Mutating a minibinder against a bacterial four-helix bundle protein

Target sequence: MGQNEKIKMKSEKLQLKEKNDIKARAFNFSLSIIDLLKSLPRDYIYQTLGKQLLRASTSIGANIIEAQAGSSKRDFTNYLYISLKSANETKYWLAILREKSESSLKQDISKLLQECQELGNILGASILTIKGRRNF

Starting binder, 91 residues: MSEFEEKIKGAIEALEELKELAKKFNNPEIVEFFLTKLIEVIEIDPDISPKQLIAIAKFVLSILKEQPVNPEFLEKFEEFIEELKELDEEQ

This is the structural model for those sequences.
Amino acid sequence: MGQNEKIKMKSEKLQLKEKNDIKARAFNFSLSIIDLLKSLPRDYIYQTLGKQLLRASTSIGANIIEAQAGSSKRDFTNYLYISLKSANETKYWLAILREKSESSLKQDISKLLQECQELGNILGASILTIKGRRNF
Amino acid sequence: MSEFEEKIKGAIEALEELKELAKKFNNPEIVEFFLTKLIEVIEIDPDISPKQLIAIAKFVLSILKEQPVNPEFLEKFEEFIEELKELDEEQ
Repeated sequence: MGQNEKIKMKSEKLQLKEKNDIKARAFNFSLSIIDLLKSLPRDYIYQTLGKQLLRASTSIGANIIEAQAGSSKRDFTNYLYISLKSANETKYWLAILREKSESSLKQDISKLLQECQELGNILGASILTIKGRRNF
Repeated sequence: MSEFEEKIKGAIEALEELKELAKKFNNPEIVEFFLTKLIEVIEIDPDISPKQLIAIAKFVLSILKEQPVNPEFLEKFEEFIEELKELDEEQ
């Protein structure tokens, strides 16, 4: 049953929701991070960096969920800030892993860096809209 | 078996049981896929804290609620999350 292509196709089906569904994008990003981590060498350095990447990357989505569950504009904004900080930390760990990785894996990591940047941009734009805008 | 190893084995066993239950409730195949991903998180970090695992499981729950998932299965998945919360309280 372990068909990676079938698992990958199910992830793509989830991405068929709205393009700008930040929750779905963060979730699919986390799935891609899990796949990356499974491919890393098993030595102590990669395992240690991988655990940090796992924590930071999954926190992006977790804090989006907390923001959506929040009852006030301030709580919503605070959770989005935490999510944005988690996205920046995730880029840091991905950049370190990219420098230590073989060229084929560097390409995979660069794609994840690009998606993480886009998630951060969306989160940042959402925060700005909430804080400063009433009639756009 | 150490207390730590018992807790990890218990979480994986619970998730494997949930995968079998998902089949019995005729849920979308994506449900088993997400449960497999939760097992993989534990395999990547066997020292994962209950708090981190709870956060990821809650994220999965949020996604599952947007799918045509059998309500009885969702109750069982929520029970799994409550069990993780009990582990967090024991730490």

The target is a bacterial four-helix bundle protein, and the binder meets it mainly through helices 2 and 3 and the loop between them. The target offers nonpolar side chains, including F27, L31, I34, L37, L54 and I65, alongside charged ones such as K23, D35, K38 and K51. All structures and binding outcomes here are computed predictions, not measurements. Each step mutates the reference, meaning the best design so far, and is compared with it.

Step 1. F33->W + K37->R is predicted to be very harmful. In binder helix 2, F33 packs against target I7 and L31, while K37 touches target L31 and forms a salt bridge with D35. The variant has no reliable docked position. Both replacements are larger and may crowd the area around target L31, but their effects cannot be separated. The starting design remains the reference.

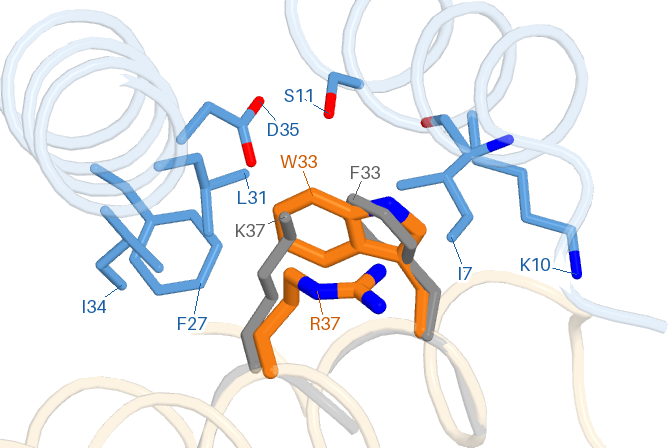
F33->W + K37->R overlaid on the earlier pose near target I7, L31 and D35, with old side chains gray, new ones orange and target residues blue. Here and below, any dashes link polar atoms that lie close in one sampled model; the text follows the consensus of the predictions, so the two can differ.

Step 2. D45->N is strongly disfavored by the calculation and is dropped. Binder D45, in the loop after helix 2, lies against target K51 and forms a salt bridge with it. Asparagine has nearly the same shape but no charge, and the complex is no longer placed with confidence. This suggests that the negative charge matters.

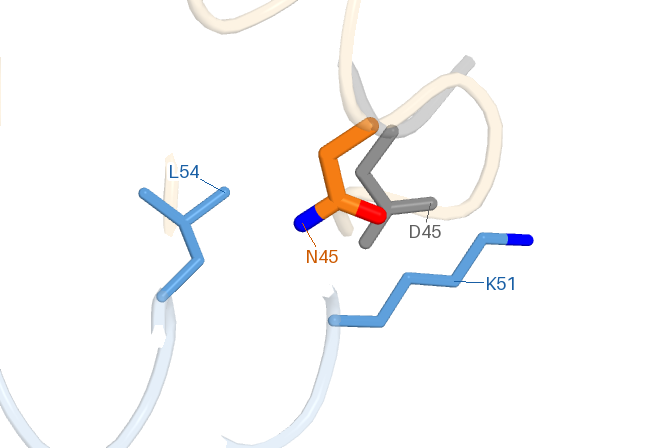
D45->N overlaid on the earlier pose, beside target K51 and L54.

Step 3. With E40->K, predicted affinity falls sharply. Binder E40, in helix 2, pairs with target K38 but also sits near the like charge of target D35. Lysine could relieve that repulsion, yet it would replace the salt bridge with a new repulsion from target K38. No dependable binding geometry emerges, and E40 stays.

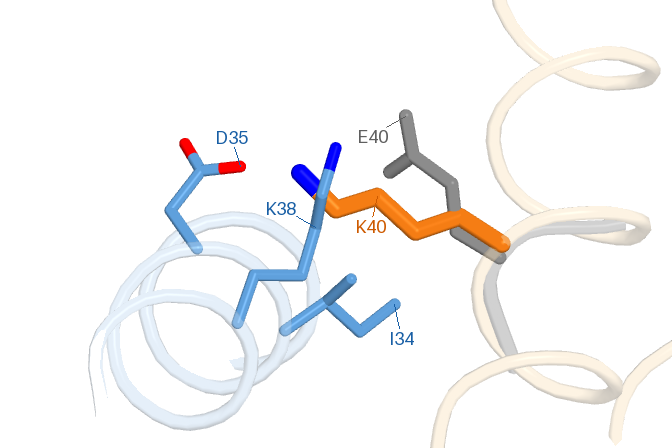
E40->K overlaid on the earlier pose, with target I34, D35 and K38.

Step 4. F34->M + D45->S is expected to hurt badly. Binder F34, in helix 2, loses the ring that rests on target F27, and the loop loses the charge facing target K51. The model finds no convincing complex. Given step 2, the lost charge could be enough to explain this, so methionine cannot be judged separately. Neither mutation is kept.

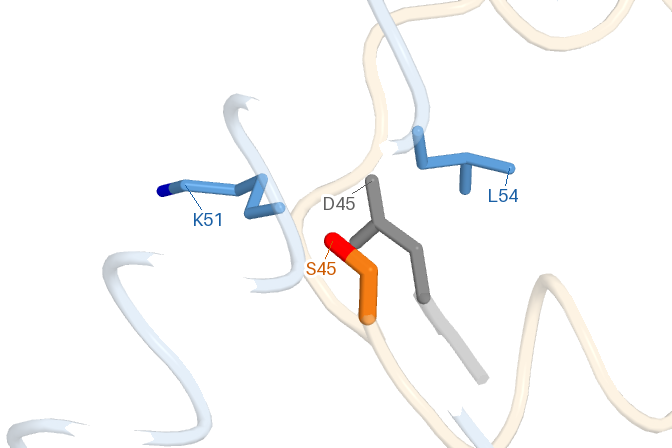
D45->S, shown with target K51 and L54.

Step 5. The calculation strongly disfavors F59->I, and the reference stands. From helix 3, binder F59 spreads across target K23, A26, F27, G61 and I65. The small target residues A26 and G61 leave room for a long side chain. Shorter, branched isoleucine probably cannot fill that space, and the variant's placement becomes uncertain.

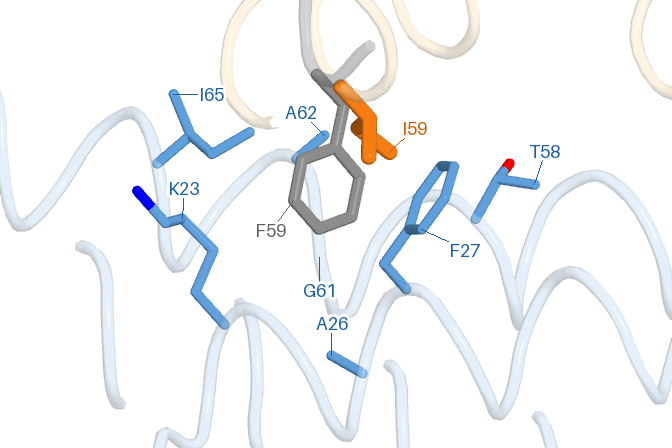
F59->I among target K23, A26, F27, G61 and I65.

Step 6. E40->L is predicted to be very harmful and is discarded. Leucine could still pack against target K38 and would not repel target D35, but it cannot form a salt bridge. Again there is no trustworthy docking. Together with step 3, this suggests that the attraction to target K38 outweighs the cost of lying near D35.

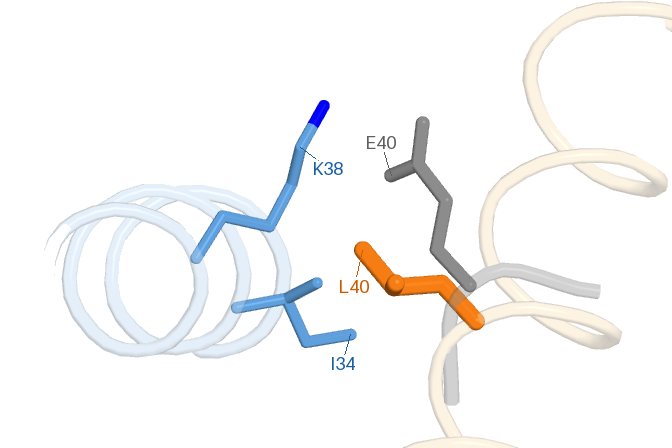
E40->L next to target I34 and K38.

Step 7. Predicted affinity falls steeply with F33->H + I44->T, so neither is retained. Binder I44, in helix 2, nestles among target I34, L37, K38 and L54, while binder F33 covers target I7 and L31. Both replacements are smaller and more polar, which plausibly weakens these nonpolar contacts. The variant cannot be docked reliably, and either mutation could be responsible.

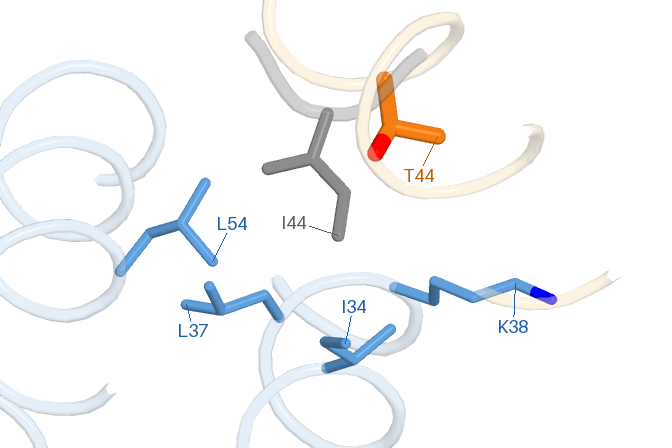
I44->T overlaid on the earlier pose, among target I34, L37, K38 and L54.

Step 8. I30->F is predicted to be helpful. In binder helix 2, I30 packs against target K10, whereas F30 rests against E12 in the target's loop region. Binder F33 also gains a contact with target M9. The broader ring may give this stretch of the target a better surface to settle on. The variant becomes the reference.

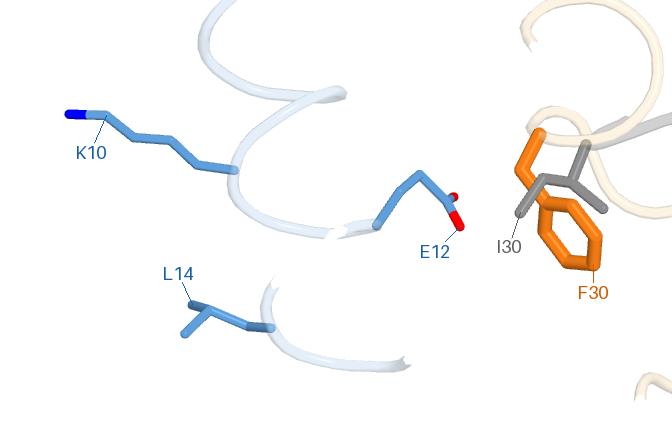
I30->F near target K10, E12 and L14.

Step 9. F34->W is expected to hurt severely and is not adopted. Binder F34 packs on target F27, but with tryptophan the model settles on no clear arrangement. Since both residues are aromatic, the likely difficulty is the size or shape of the fused rings.

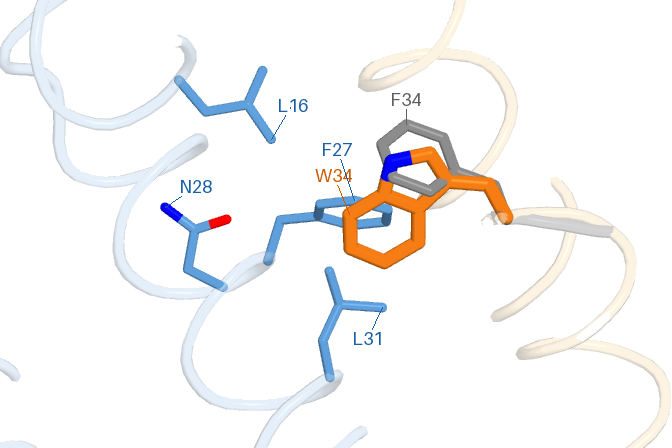
F34->W overlaid on the earlier pose, with target L16, F27, N28 and L31.

Step 10. I44->E + I63->V is heavily disfavored by the calculation. Binder I44 contacts target L37, K38 and L54, and binder I63, in helix 3, contacts target L16, K23 and F27. Glutamate brings a charge into a largely nonpolar patch, while valine shortens the reach toward target F27. Either could explain why no credible complex forms in the model. Both isoleucines stay.

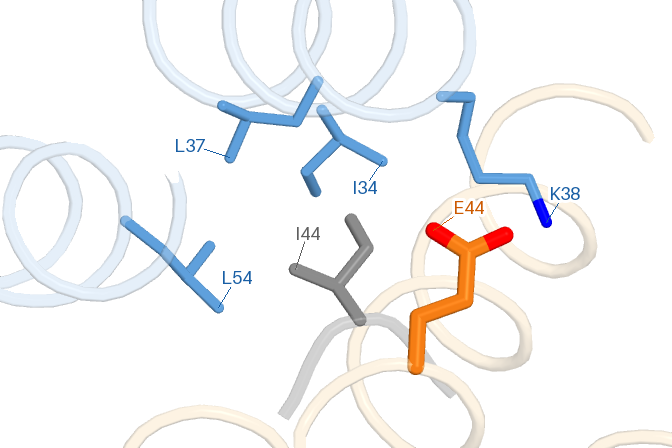
I44->E overlaid on the earlier pose, facing target I34, L37, K38 and L54.

Step 11. E29->D + A55->M is predicted to be harmless, without being an improvement. Binder E29, in helix 2, only grazes target K8, and aspartate makes no lasting contact. In helix 3, methionine turns binder A55's faint touch on target A62 into real packing. The added contact brings no net gain in this pair, and the reference is unchanged.

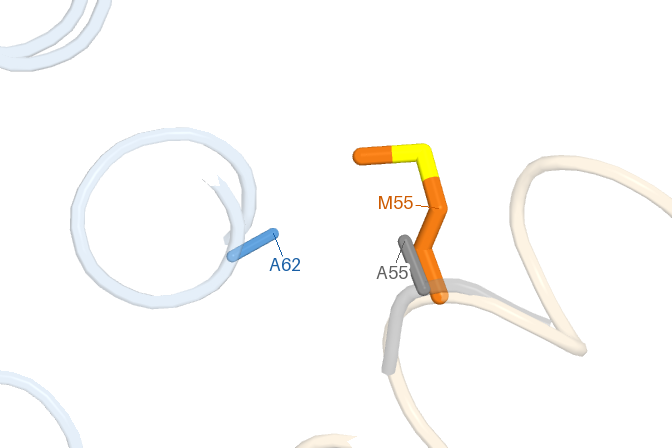
A55->M beside target A62.

Step 12. With F30->I + F34->V, predicted affinity holds about level. Binder position 30 loses its contact with target E12, and binder F33 loses target M9, but valine at 34 still packs on target F27. A ring at 34 is thus dispensable in this setting. The contacts do not explain why undoing step 8 costs so little, though valine may compensate. The reference keeps both phenylalanines.

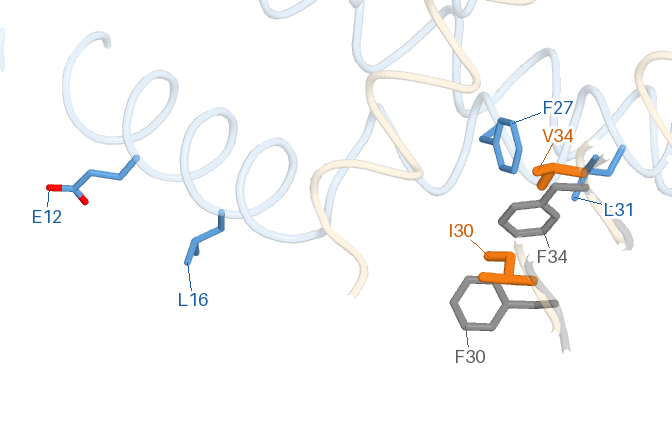
F30->I + F34->V with target E12, L16, F27 and L31.

Step 13. E29->P + F34->Y is favored by the calculation and becomes the reference. Binder Y34 preserves the packing on target F27, and its hydroxyl can account for a new hydrogen bond to the backbone of target E12. Binder I63 also picks up target L14. Proline at 29 only brushes target E12, much as glutamate brushed K8, but it may stiffen the start of helix 2. The credit belongs to the pair, since neither mutation is tested alone.

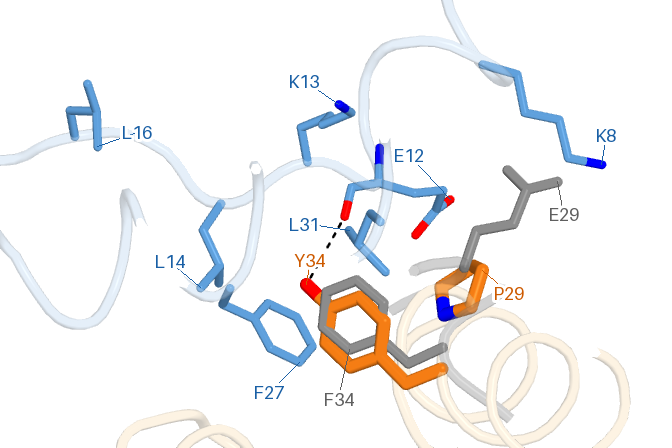
E29->P + F34->Y near target K8, E12, L14 and F27.

Step 14. E66->D leaves predicted affinity essentially unchanged and is not carried forward. In binder helix 3, both acids form a salt bridge with target K23. The flexible lysine can presumably adjust to the shorter partner.

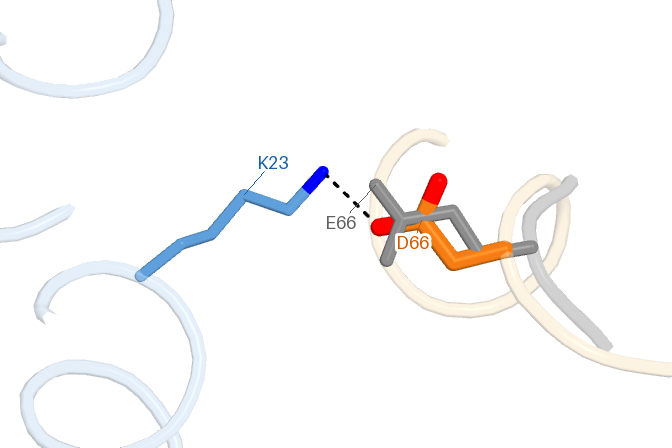
E66->D with target K23.

Step 15. E78->Q is expected neither to help nor to hurt. This position lies in binder helix 4, where neither residue makes a lasting contact with the target, so there is no interface pairing to lose. E78 remains.

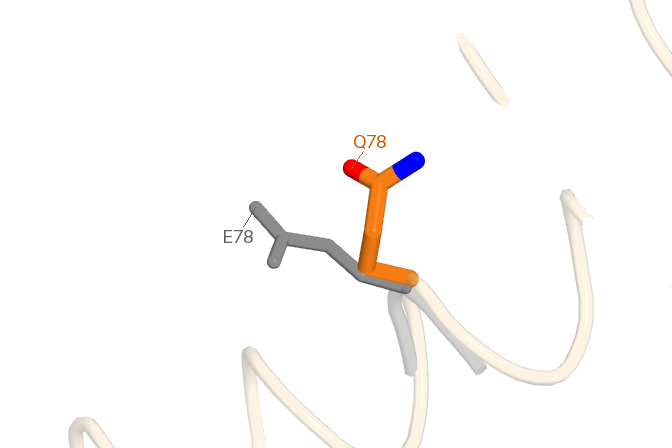
E78->Q, with no target residue near enough to be drawn.

Step 16. F59->M is predicted to be harmless but no better, so F59 stays. Methionine keeps the contacts with target F27, G61 and I65 and gives up A26. Elsewhere, binder F33 and Y34 lose their packing and hydrogen bond with target E12, binder I63 leaves target L14, and binder E66 nears the like charge of target D21. The contrast with isoleucine in step 5, made on an earlier reference, suggests that reach matters more than aromaticity.

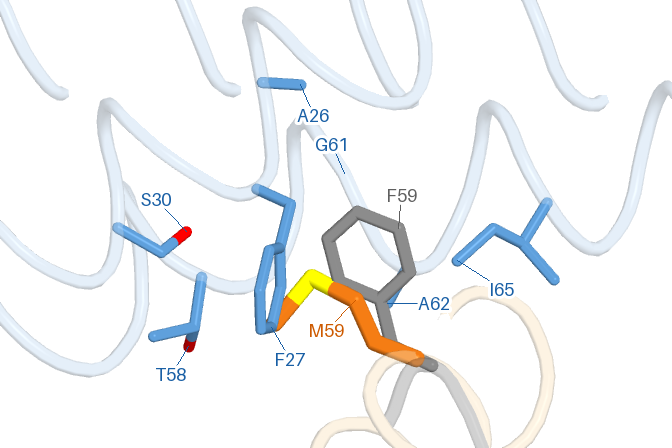
F59->M among target A26, F27, G61 and I65.

Step 17. The calculation is indifferent to Q52->H + Q67->L, and the reference holds. In binder helix 3, histidine keeps glutamine's packing on target R55, adds target S59 and hydrogen-bonds to target T58. Binder loop residue 67 shifts from skimming target L14 to skimming Q15 and L16. Meanwhile binder Y34 loses its hydrogen bond to target E12, and binder E66 approaches target D21. Gains and losses may cancel.

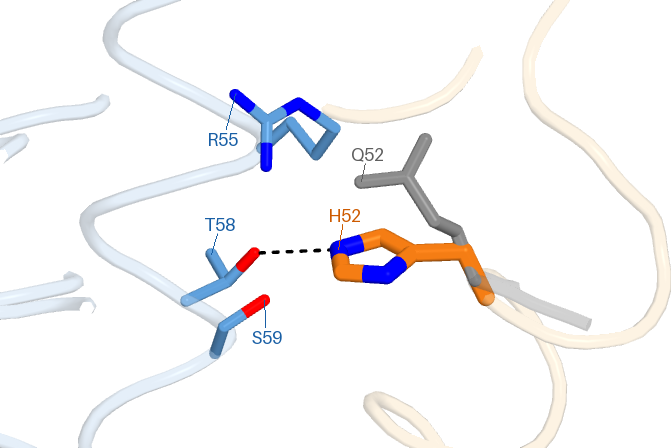
Q52->H with target R55, T58 and S59.

Step 18. D45->S on its own is predicted to be very harmful and is rejected. In this reference, binder D45 packs on target K51 without a distinct salt bridge, while serine makes only glancing contact with target K51 and L54. Binder I44 also loses target K38, and binder Y34 loses its hydrogen bond. As with asparagine, removing the charge near target K51 is a plausible cause, perhaps compounded by looser packing.

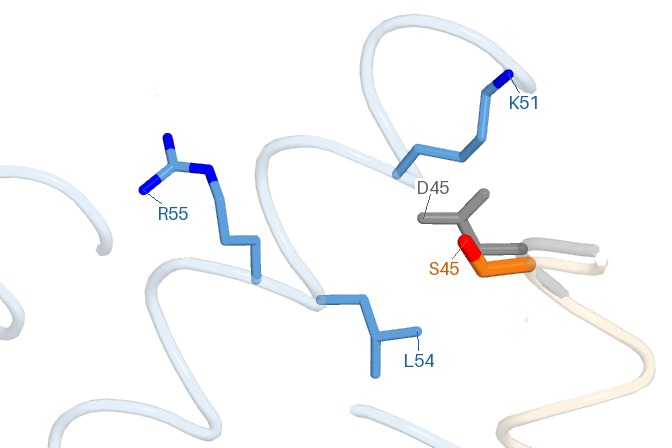
D45->S beside target K51, L54 and R55.

The best design is the reference from step 13, carrying E29->P + I30->F + F34->Y. It has a confidently modelled interface and is predicted to bind far better than the starting design.

Final sequence: MSEFEEKIKGAIEALEELKELAKKFNNPPFVEFYLTKLIEVIEIDPDISPKQLIAIAKFVLSILKEQPVNPEFLEKFEEFIEELKELDEEQ

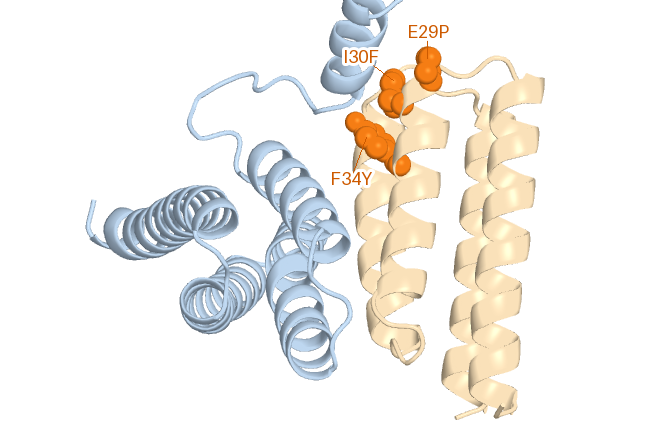
The final complex, with the target pale blue, the binder pale orange and side chains that differ from the start as orange spheres.

Against this target, the predictions favor nonpolar packing supported by acids that face its lysines. Binder position 59 needs a long hydrophobic side chain, phenylalanine or methionine, across target F27, G61 and I65. Binder V41 and I44 cover the patch around target I34 and L54, and I63 lies on target F27. Near target E12, the favored design has F30, F33 and Y34, the last accompanied by P29. Valine at 34 is tolerated alongside I30, and the tyrosine's hydrogen bond can be lost at little predicted net cost.

The predictions also favor keeping binder E40 opposite target K38 and binder D45 opposite target K51, with either acid at 66 for target K23. Binder K37, E43 and D47 add salt bridges to target D35, K38 and K51, respectively. The clearest things to avoid are removing the negative charge at binder 40 or 45, tryptophan at 34 and isoleucine at 59. Polar residues at 44 and replacements at 33 also look unfavorable, although that evidence comes only from paired mutations.